# A nanobody against a helical site on a DUF3293 protein

A leucine projected from a helix of the target, a DUF3293 domain-containing protein from Burkholderiales, with an arginine and a glutamine one turn further along. This was the site addressed by a 113-residue nanobody. All structures and binding effects described here are plausible computed estimates, not measurements.

Target sequence: MTAIDPALLKAYRASEYRVQAQPPFILRVGHASVPLASLHAQYGVVCSAYITACNPFGRQVDAALNVLHQRQLAAELNARGAVFFPGVGIDPSGSWLGEPSFLVLGLDEDQARTLGNQHEQNAVLCCDEKAVPRLVFLR

Starting nanobody: QVQLQESGGGLVQAGGSLRLSCAASGNTYSLKIMGWYRQAPGKEREFVAAIDKDGYTAYADSVKGRFTISRDNAKNTVYLQMNSLKPEDTAVYYCASRSGNYWGQGTQVTVSS

Predicted structure:
Amino acid sequence: MTAIDPALLKAYRASEYRVQAQPPFILRVGHASVPLASLHAQYGVVCSAYITACNPFGRQVDAALNVLHQRQLAAELNARGAVFFPGVGIDPSGSWLGEPSFLVLGLDEDQARTLGNQHEQNAVLCCDEKAVPRLVFLR
Amino acid sequence: QVQLQESGGGLVQAGGSLRLSCAASGNTYSLKIMGWYRQAPGKEREFVAAIDKDGYTAYADSVKGRFTISRDNAKNTVYLQMNSLKPEDTAVYYCASRSGNYWGQGTQVTVSS
């Protein structure tokens, strides 16, 4: 088990996990989200996850390649019949190189870990019935 | 459990063309995105092009309009057609699945003035 760089951990915890729902909202690690709770209720689910296929192994890659990565993840989610919303993870500096992501309804922690590992991700964000996002490390 | 074998490299004059091939063997079911990377002497390896199983493509800006990636799923082979070659395209070209899972041994492309 490799220790996570403390600066990276701090950045993950300070990041905005934006969701392009109607209306749009922001998830923050450790903070209950009223809009997320409402979305869970609307779709009759008790959990969700915020995941990406961008930048496998934590290595930043060309934006064009990340489009293909996200297409593959979306195809897998569609094949599962999942309800998901586009999003973008943005670090505290407001970088324009934010990381395209999806909020996936009804995806529990075990499923999120499996999908995140299949896409070589360092972490995923898991939200339980209290709609409090929790950072889950895969590496 | 996947082996990638590049071929088609060589020496070519500026303005010329080459076609690289990458044959995949072994347990190829996991090869959803295949691509080409290159590394010039003294430089970091850089992305060139990628293609997914449905034929959608991505290209580095430096090669757009000159290079075309394609795949033949029946042959488990990915191709890189390189046209209008420039000396700065000189590099070892690597076939890869995703950004690091499986790599070929590389094929040298040298573009002379």

Residues are numbered sequentially along each chain, without an antibody numbering scheme. At the start, the target's leucine, L68, lay against binder I33 and A58. In CDR2, D52 formed a salt bridge with target R71 and a hydrogen bond to target Q72, while Y56 rested on R71. Framework F47 covered target D62 and L65, and R98 in CDR3 reached target Q118 and E120. Each design was compared with its parent, the best design up to that point.

## K32R/K53I

In the K32R/K53I variant, the binder's predicted hold on the target was stronger. In CDR1, K32 had only grazed target Q72 and E76, whereas arginine settled against Q72. Position 53 made no lasting contact either way. New hydrogen bonds joined binder Y29 to the target's Q118 backbone and binder S99 to target H69, so the benefit may have been partly indirect. This design became the parent.

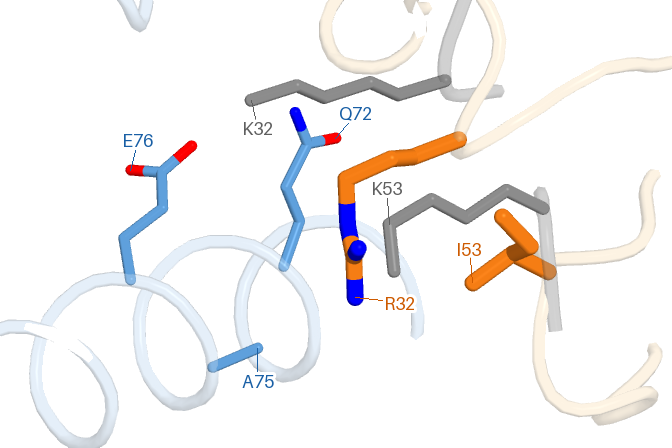
K32R/K53I near target Q72, A75 and E76, with old side chains gray, new ones orange and target residues blue. Only one of the repeated predictions is pictured each time, with dashes for its possible hydrogen bonds; the description keeps to bonds found in a majority of the models.

## D52M/A58G

The computed verdict on D52M/A58G was a gain. Methionine gave up the salt bridge to target R71 but lay along L68, R71 and Q72, whose hydrocarbon portions can accommodate a flexible, nonpolar neighbor. Glycine largely withdrew from target A64 and L68. Meanwhile, binder Y56 gained contact with L68, and binder Y29 a hydrogen bond to target E76. Closer packing around the leucine plausibly outweighed the losses. Both mutations were carried forward.

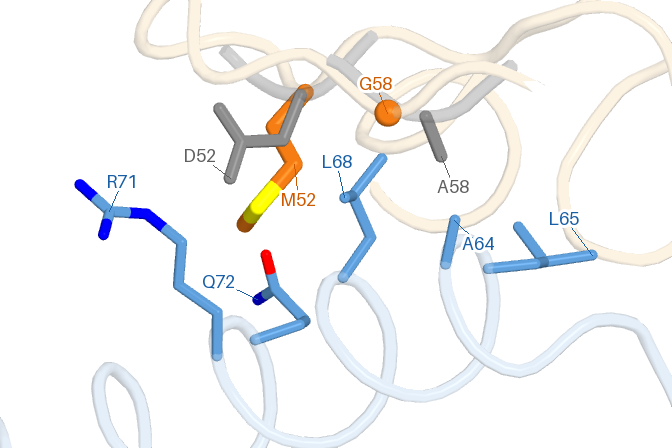
D52M/A58G beside target A64, L65, L68, R71 and Q72.

## Y29M/R32G/Y56I/R98Y

With Y29M/R32G/Y56I/R98Y, the binder was expected to bind far less avidly, and the parent stayed. No reliable complex emerged. The mutations removed Y29's hydrogen bond to target E76, Y56's ring from target V67, L68 and R71, and R98's salt bridge to target E120. Any of these could have mattered.

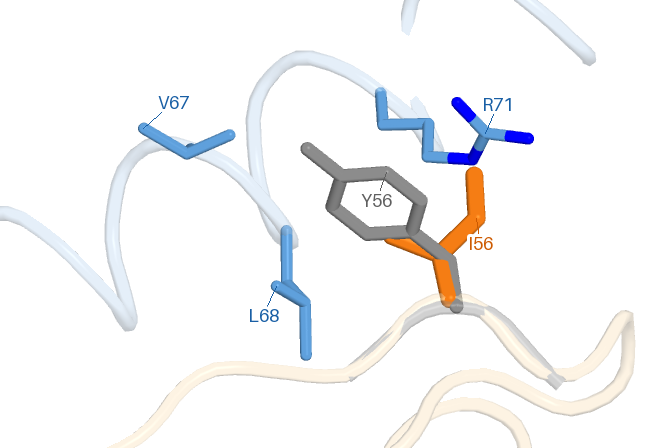
Y56I, overlaid on the parent's pose, with target V67, L68 and R71.

## R32D/A50I/Y56R/R98N

The R32D/A50I/Y56R/R98N variant had a far weaker predicted hold and was dropped. Its placement was uncertain. Judging from the parent, Y56R would have put a positive charge beside target R71, and A50I might have crowded target L65 and L68.

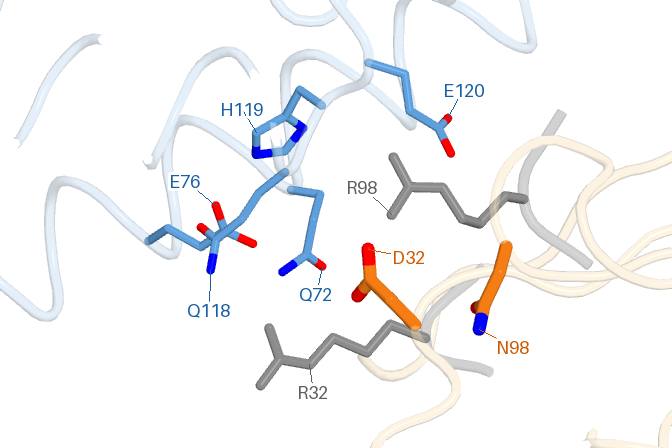
R98N and R32D, overlaid on the parent's pose, with target Q72, E76, Q118, H119 and E120.

## R98N/N101S

For R98N/N101S, the computed verdict was roughly neutral, and the parent was retained. Binder position 98 lost its salt bridge to target E120 and its hydrogen bond to the Q118 backbone. Position 101 lost its bond to E120 and most of its contact with target F57. These contacts seemed to contribute little overall, perhaps because water satisfies such polar groups nearly as well.

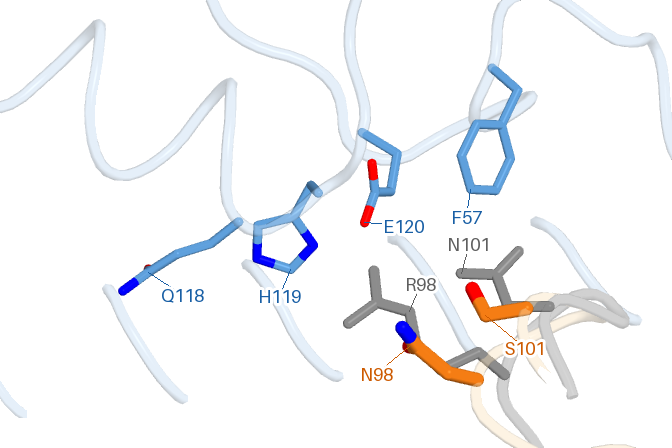
R98N/N101S near target F57, Q118, H119 and E120.

## R32K/I51W/M52W/S99I

With R32K/I51W/M52W/S99I, predicted binding was far poorer, and the design was set aside. It could not be placed convincingly. Tryptophan may have been too bulky where M52 had fitted against target L68, R71 and Q72, although the other mutations could equally have been responsible.

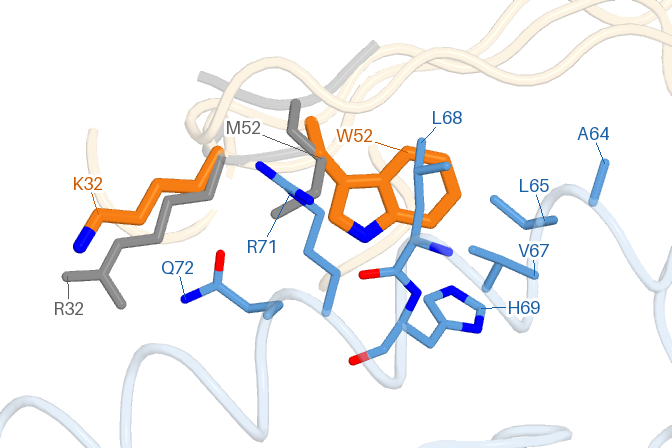
M52W and R32K, overlaid on the parent's pose, with target A64, L65, V67, L68, H69, R71 and Q72.

## I51L/D54G

In the I51L/D54G variant, the modelled hold was far weaker, so the parent stood. There was no trustworthy structure to inspect. In the parent, binder D54 supplied the salt bridge to target R71, while I51 only brushed target L68. Losing the charge was a likely cause, though either mutation might have reshaped CDR2.

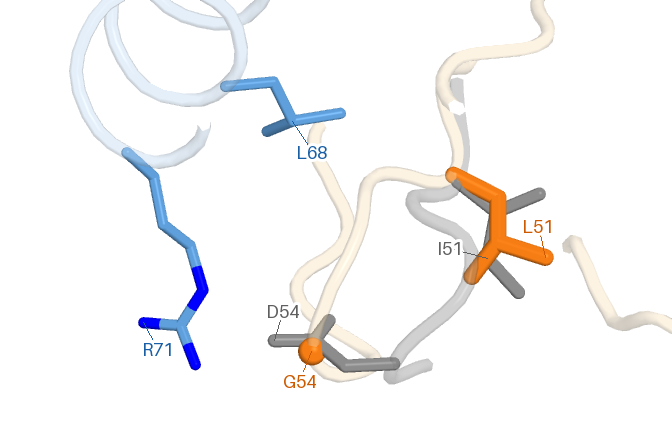
D54G and I51L, overlaid on the parent's pose, with target L68 and R71.

## Y29F/S99T

Y29F/S99T came out as a predicted loss and was not kept. Lacking the hydroxyl, binder F29 could not hydrogen-bond to target E76 and lay against Q118 and H119. Threonine extended position 99's contacts from target P56 to L65 and H69, apparently without making up the difference.

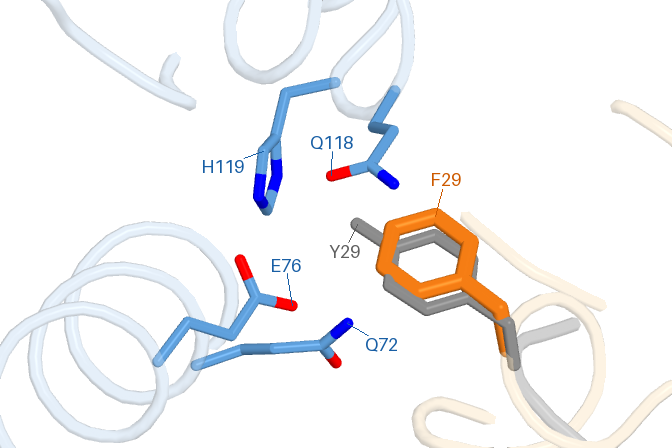
Y29F among target Q72, E76, Q118 and H119.

## Y29F/S99N

With Y29F/S99N, the binder was expected to bind less avidly, leaving the parent in place. Binder N99 hydrogen-bonded to target H69, but F29 had no persistent partner. This second loss involving Y29F suggested that the tyrosine hydroxyl mattered, although neither design isolated it.

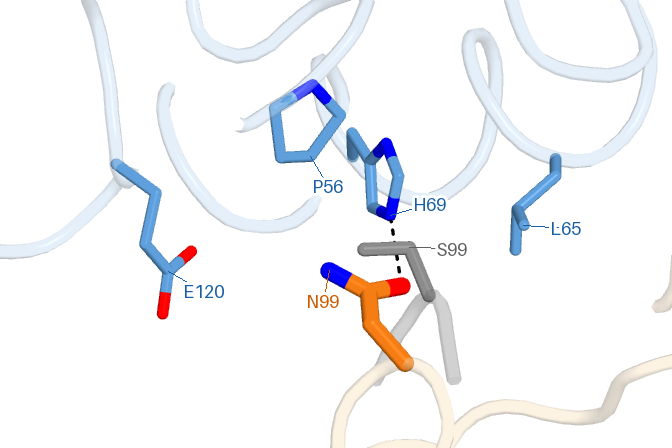
S99N near target P56, L65, H69 and E120.

## R32K/M52D/Y56F/G58A

The R32K/M52D/Y56F/G58A variant had a weaker predicted hold and was discarded. It restored three starting residues, along with D52's salt bridge to target R71 and A58's contacts with target A64 and L68. However, binder F56 touched only R71, and the hydrogen bonds from Y29 to target E76 and N101 to target E120 disappeared. The restored contacts seemed a poor exchange.

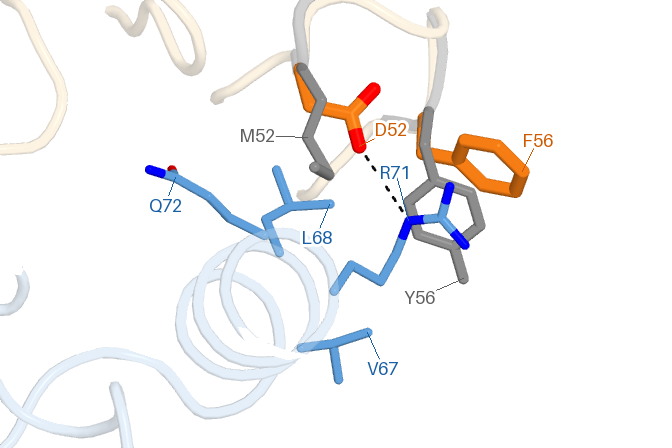
M52D and Y56F beside target V67, L68, R71 and Q72.

## D54G/T57D

The computed verdict on D54G/T57D was a loss, and the parent remained. Glycine abolished the salt bridge to target R71, and binder D57, which merely skimmed target L68, did not replace it. Binder Y56 also left L68, and N101 lost its bond to target E120. The location of the acid appeared to matter more than net charge.

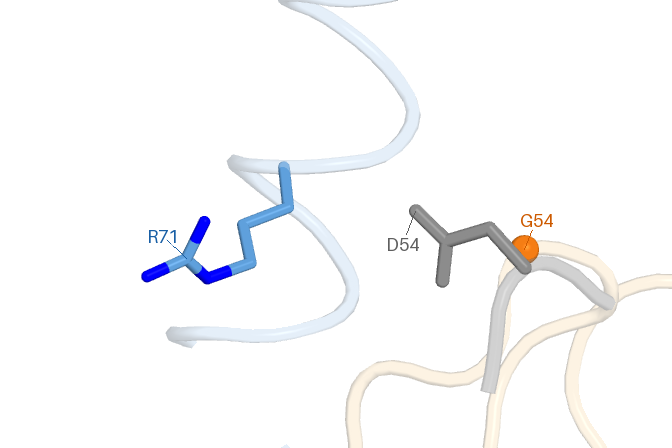
D54G beside target R71.

## Y29F/I33N/A50N/D54R

With Y29F/I33N/A50N/D54R, the binder was predicted to bind far less avidly and was not pursued. No dependable pose was found. In the parent's geometry, the asparagines would have brought polar amides near nonpolar target L68, and binder R54 would have faced the like charge of target R71.

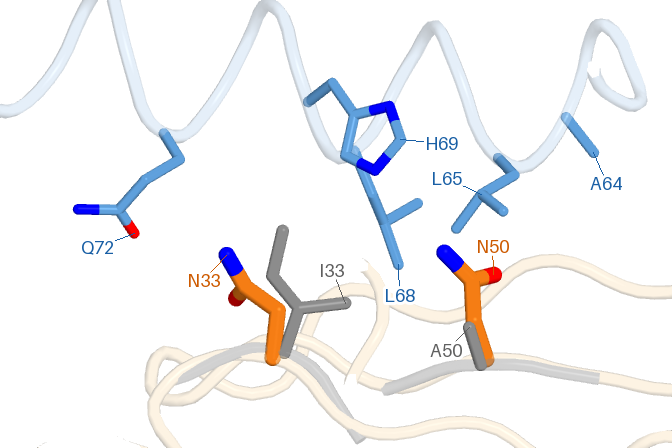
I33N and A50N, overlaid on the parent's pose, with target A64, L65, L68, H69 and Q72.

## T28S/M52H/Y59A/R98N

In the T28S/M52H/Y59A/R98N variant, the predicted hold was stronger. Histidine kept contact with target L68 and Q72 and added a hydrogen bond to Q72, while binder D54 now also packed against target R71. Binder positions 28 and 59 had little or no contact before or after, and positions 98 and 101 lost their bonds to the target. A ring able both to pack and to hydrogen-bond offered a plausible explanation, but M52H was not tested alone. This design became the parent.

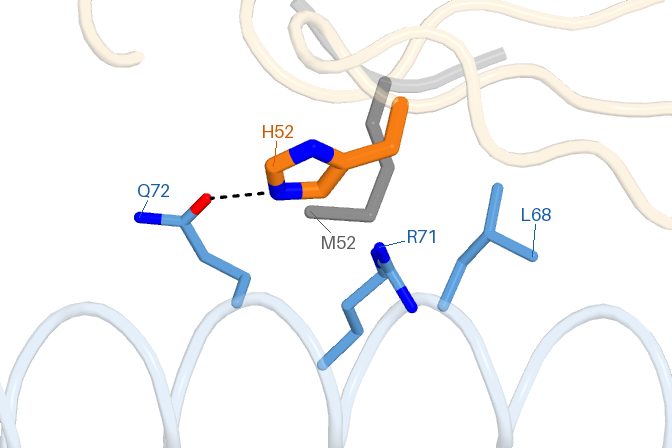
M52H beside target L68, R71 and Q72.

## R32A/D54E

R32A/D54E registered as a large predicted loss and was rejected. Glutamate preserved the charge but left target R71, only grazing A75, and binder A32 scarcely reached target Q72. Binder H52 and Y56 lost target L68 and V67 respectively, while Y29's hydrogen bond moved from target E76 to the Q118 backbone. Side-chain length may therefore have mattered alongside charge at position 54.

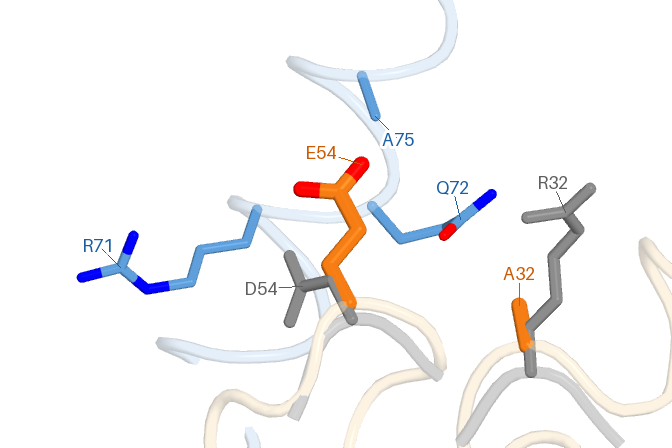
D54E and R32A near target R71, Q72 and A75.

## D54R/S99W

With D54R/S99W, expected binding was far weaker, and the parent was kept. The complex was too uncertain to interpret. Binder R54 could have repelled target R71, and tryptophan might not have fitted where the small S99 had bonded to target H69.

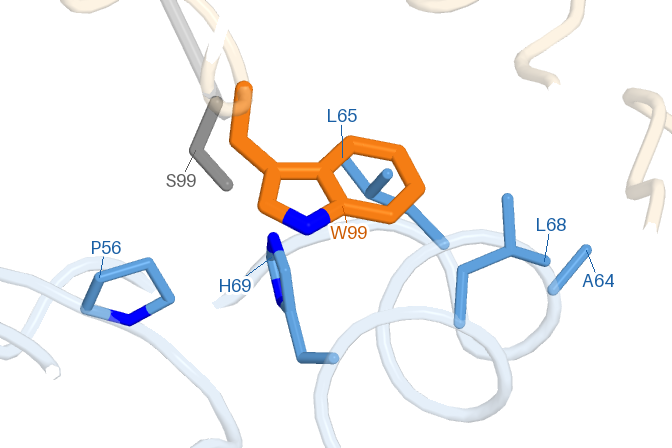
S99W, overlaid on the parent's pose, with target P56, A64, L65, L68 and H69.

## Y56F/G58L

The Y56F/G58L variant had a far weaker modelled hold and was not adopted. It yielded no credible arrangement. Leucine may have collided with target A64 and L68, although removing the hydroxyl from binder Y56 could also have contributed.

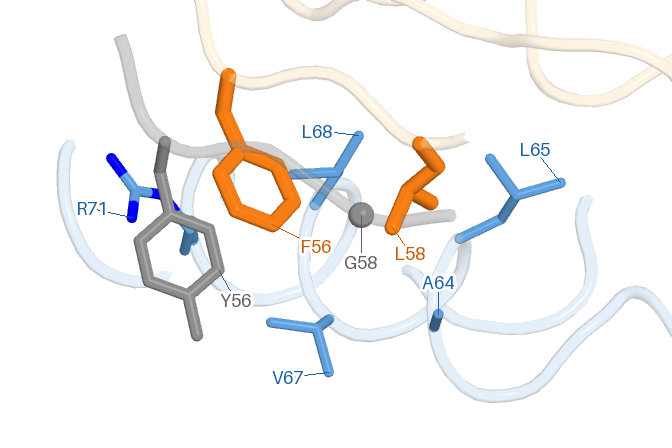
Y56F/G58L with target A64, L65, V67, L68 and R71.

## What the target asked of a binder

The best design combined T28S/K32R/D52H/K53I/A58G/Y59A/R98N. It was predicted to bind far better than the starting nanobody, through a confidently modelled interface.

Final nanobody: QVQLQESGGGLVQAGGSLRLSCAASGNSYSLRIMGWYRQAPGKEREFVAAIHIDGYTGAADSVKGRFTISRDNAKNTVYLQMNSLKPEDTAVYYCASNSGNYWGQGTQVTVSS

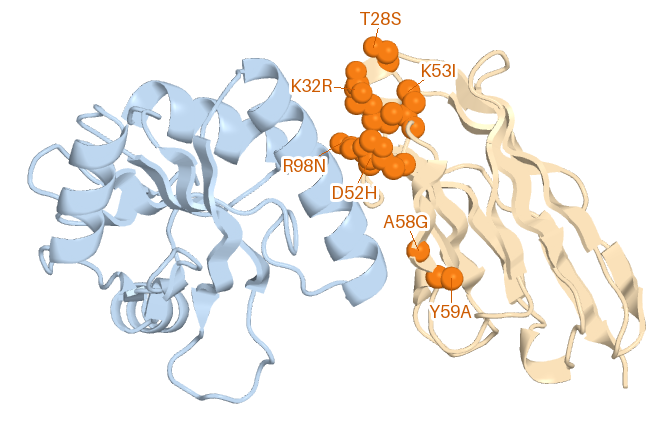
The final complex, with the target pale blue, the binder pale orange and side chains that differ from the start as orange spheres.

The predictions favored packing around target L68, supplied by a nonpolar I33, an aromatic Y56 and an H52 that also hydrogen-bonded to target Q72. Around this core, they favored aspartate at binder position 54 for target R71, tyrosine at 29 for target E76, arginine at 32 against Q72, and a small serine at 99 for target H69. Binder F47 covered target D62 and L65, and N101 met target F57. The salt bridge to target E120 appeared dispensable.

Because mutations always came in groups, the cautions remain inferences. The predictions disfavored designs that replaced binder D54, even with glutamate, removed the tyrosine hydroxyls at 29 or 56, made 33 and 50 polar, or put very bulky side chains at 52, 58 or 99.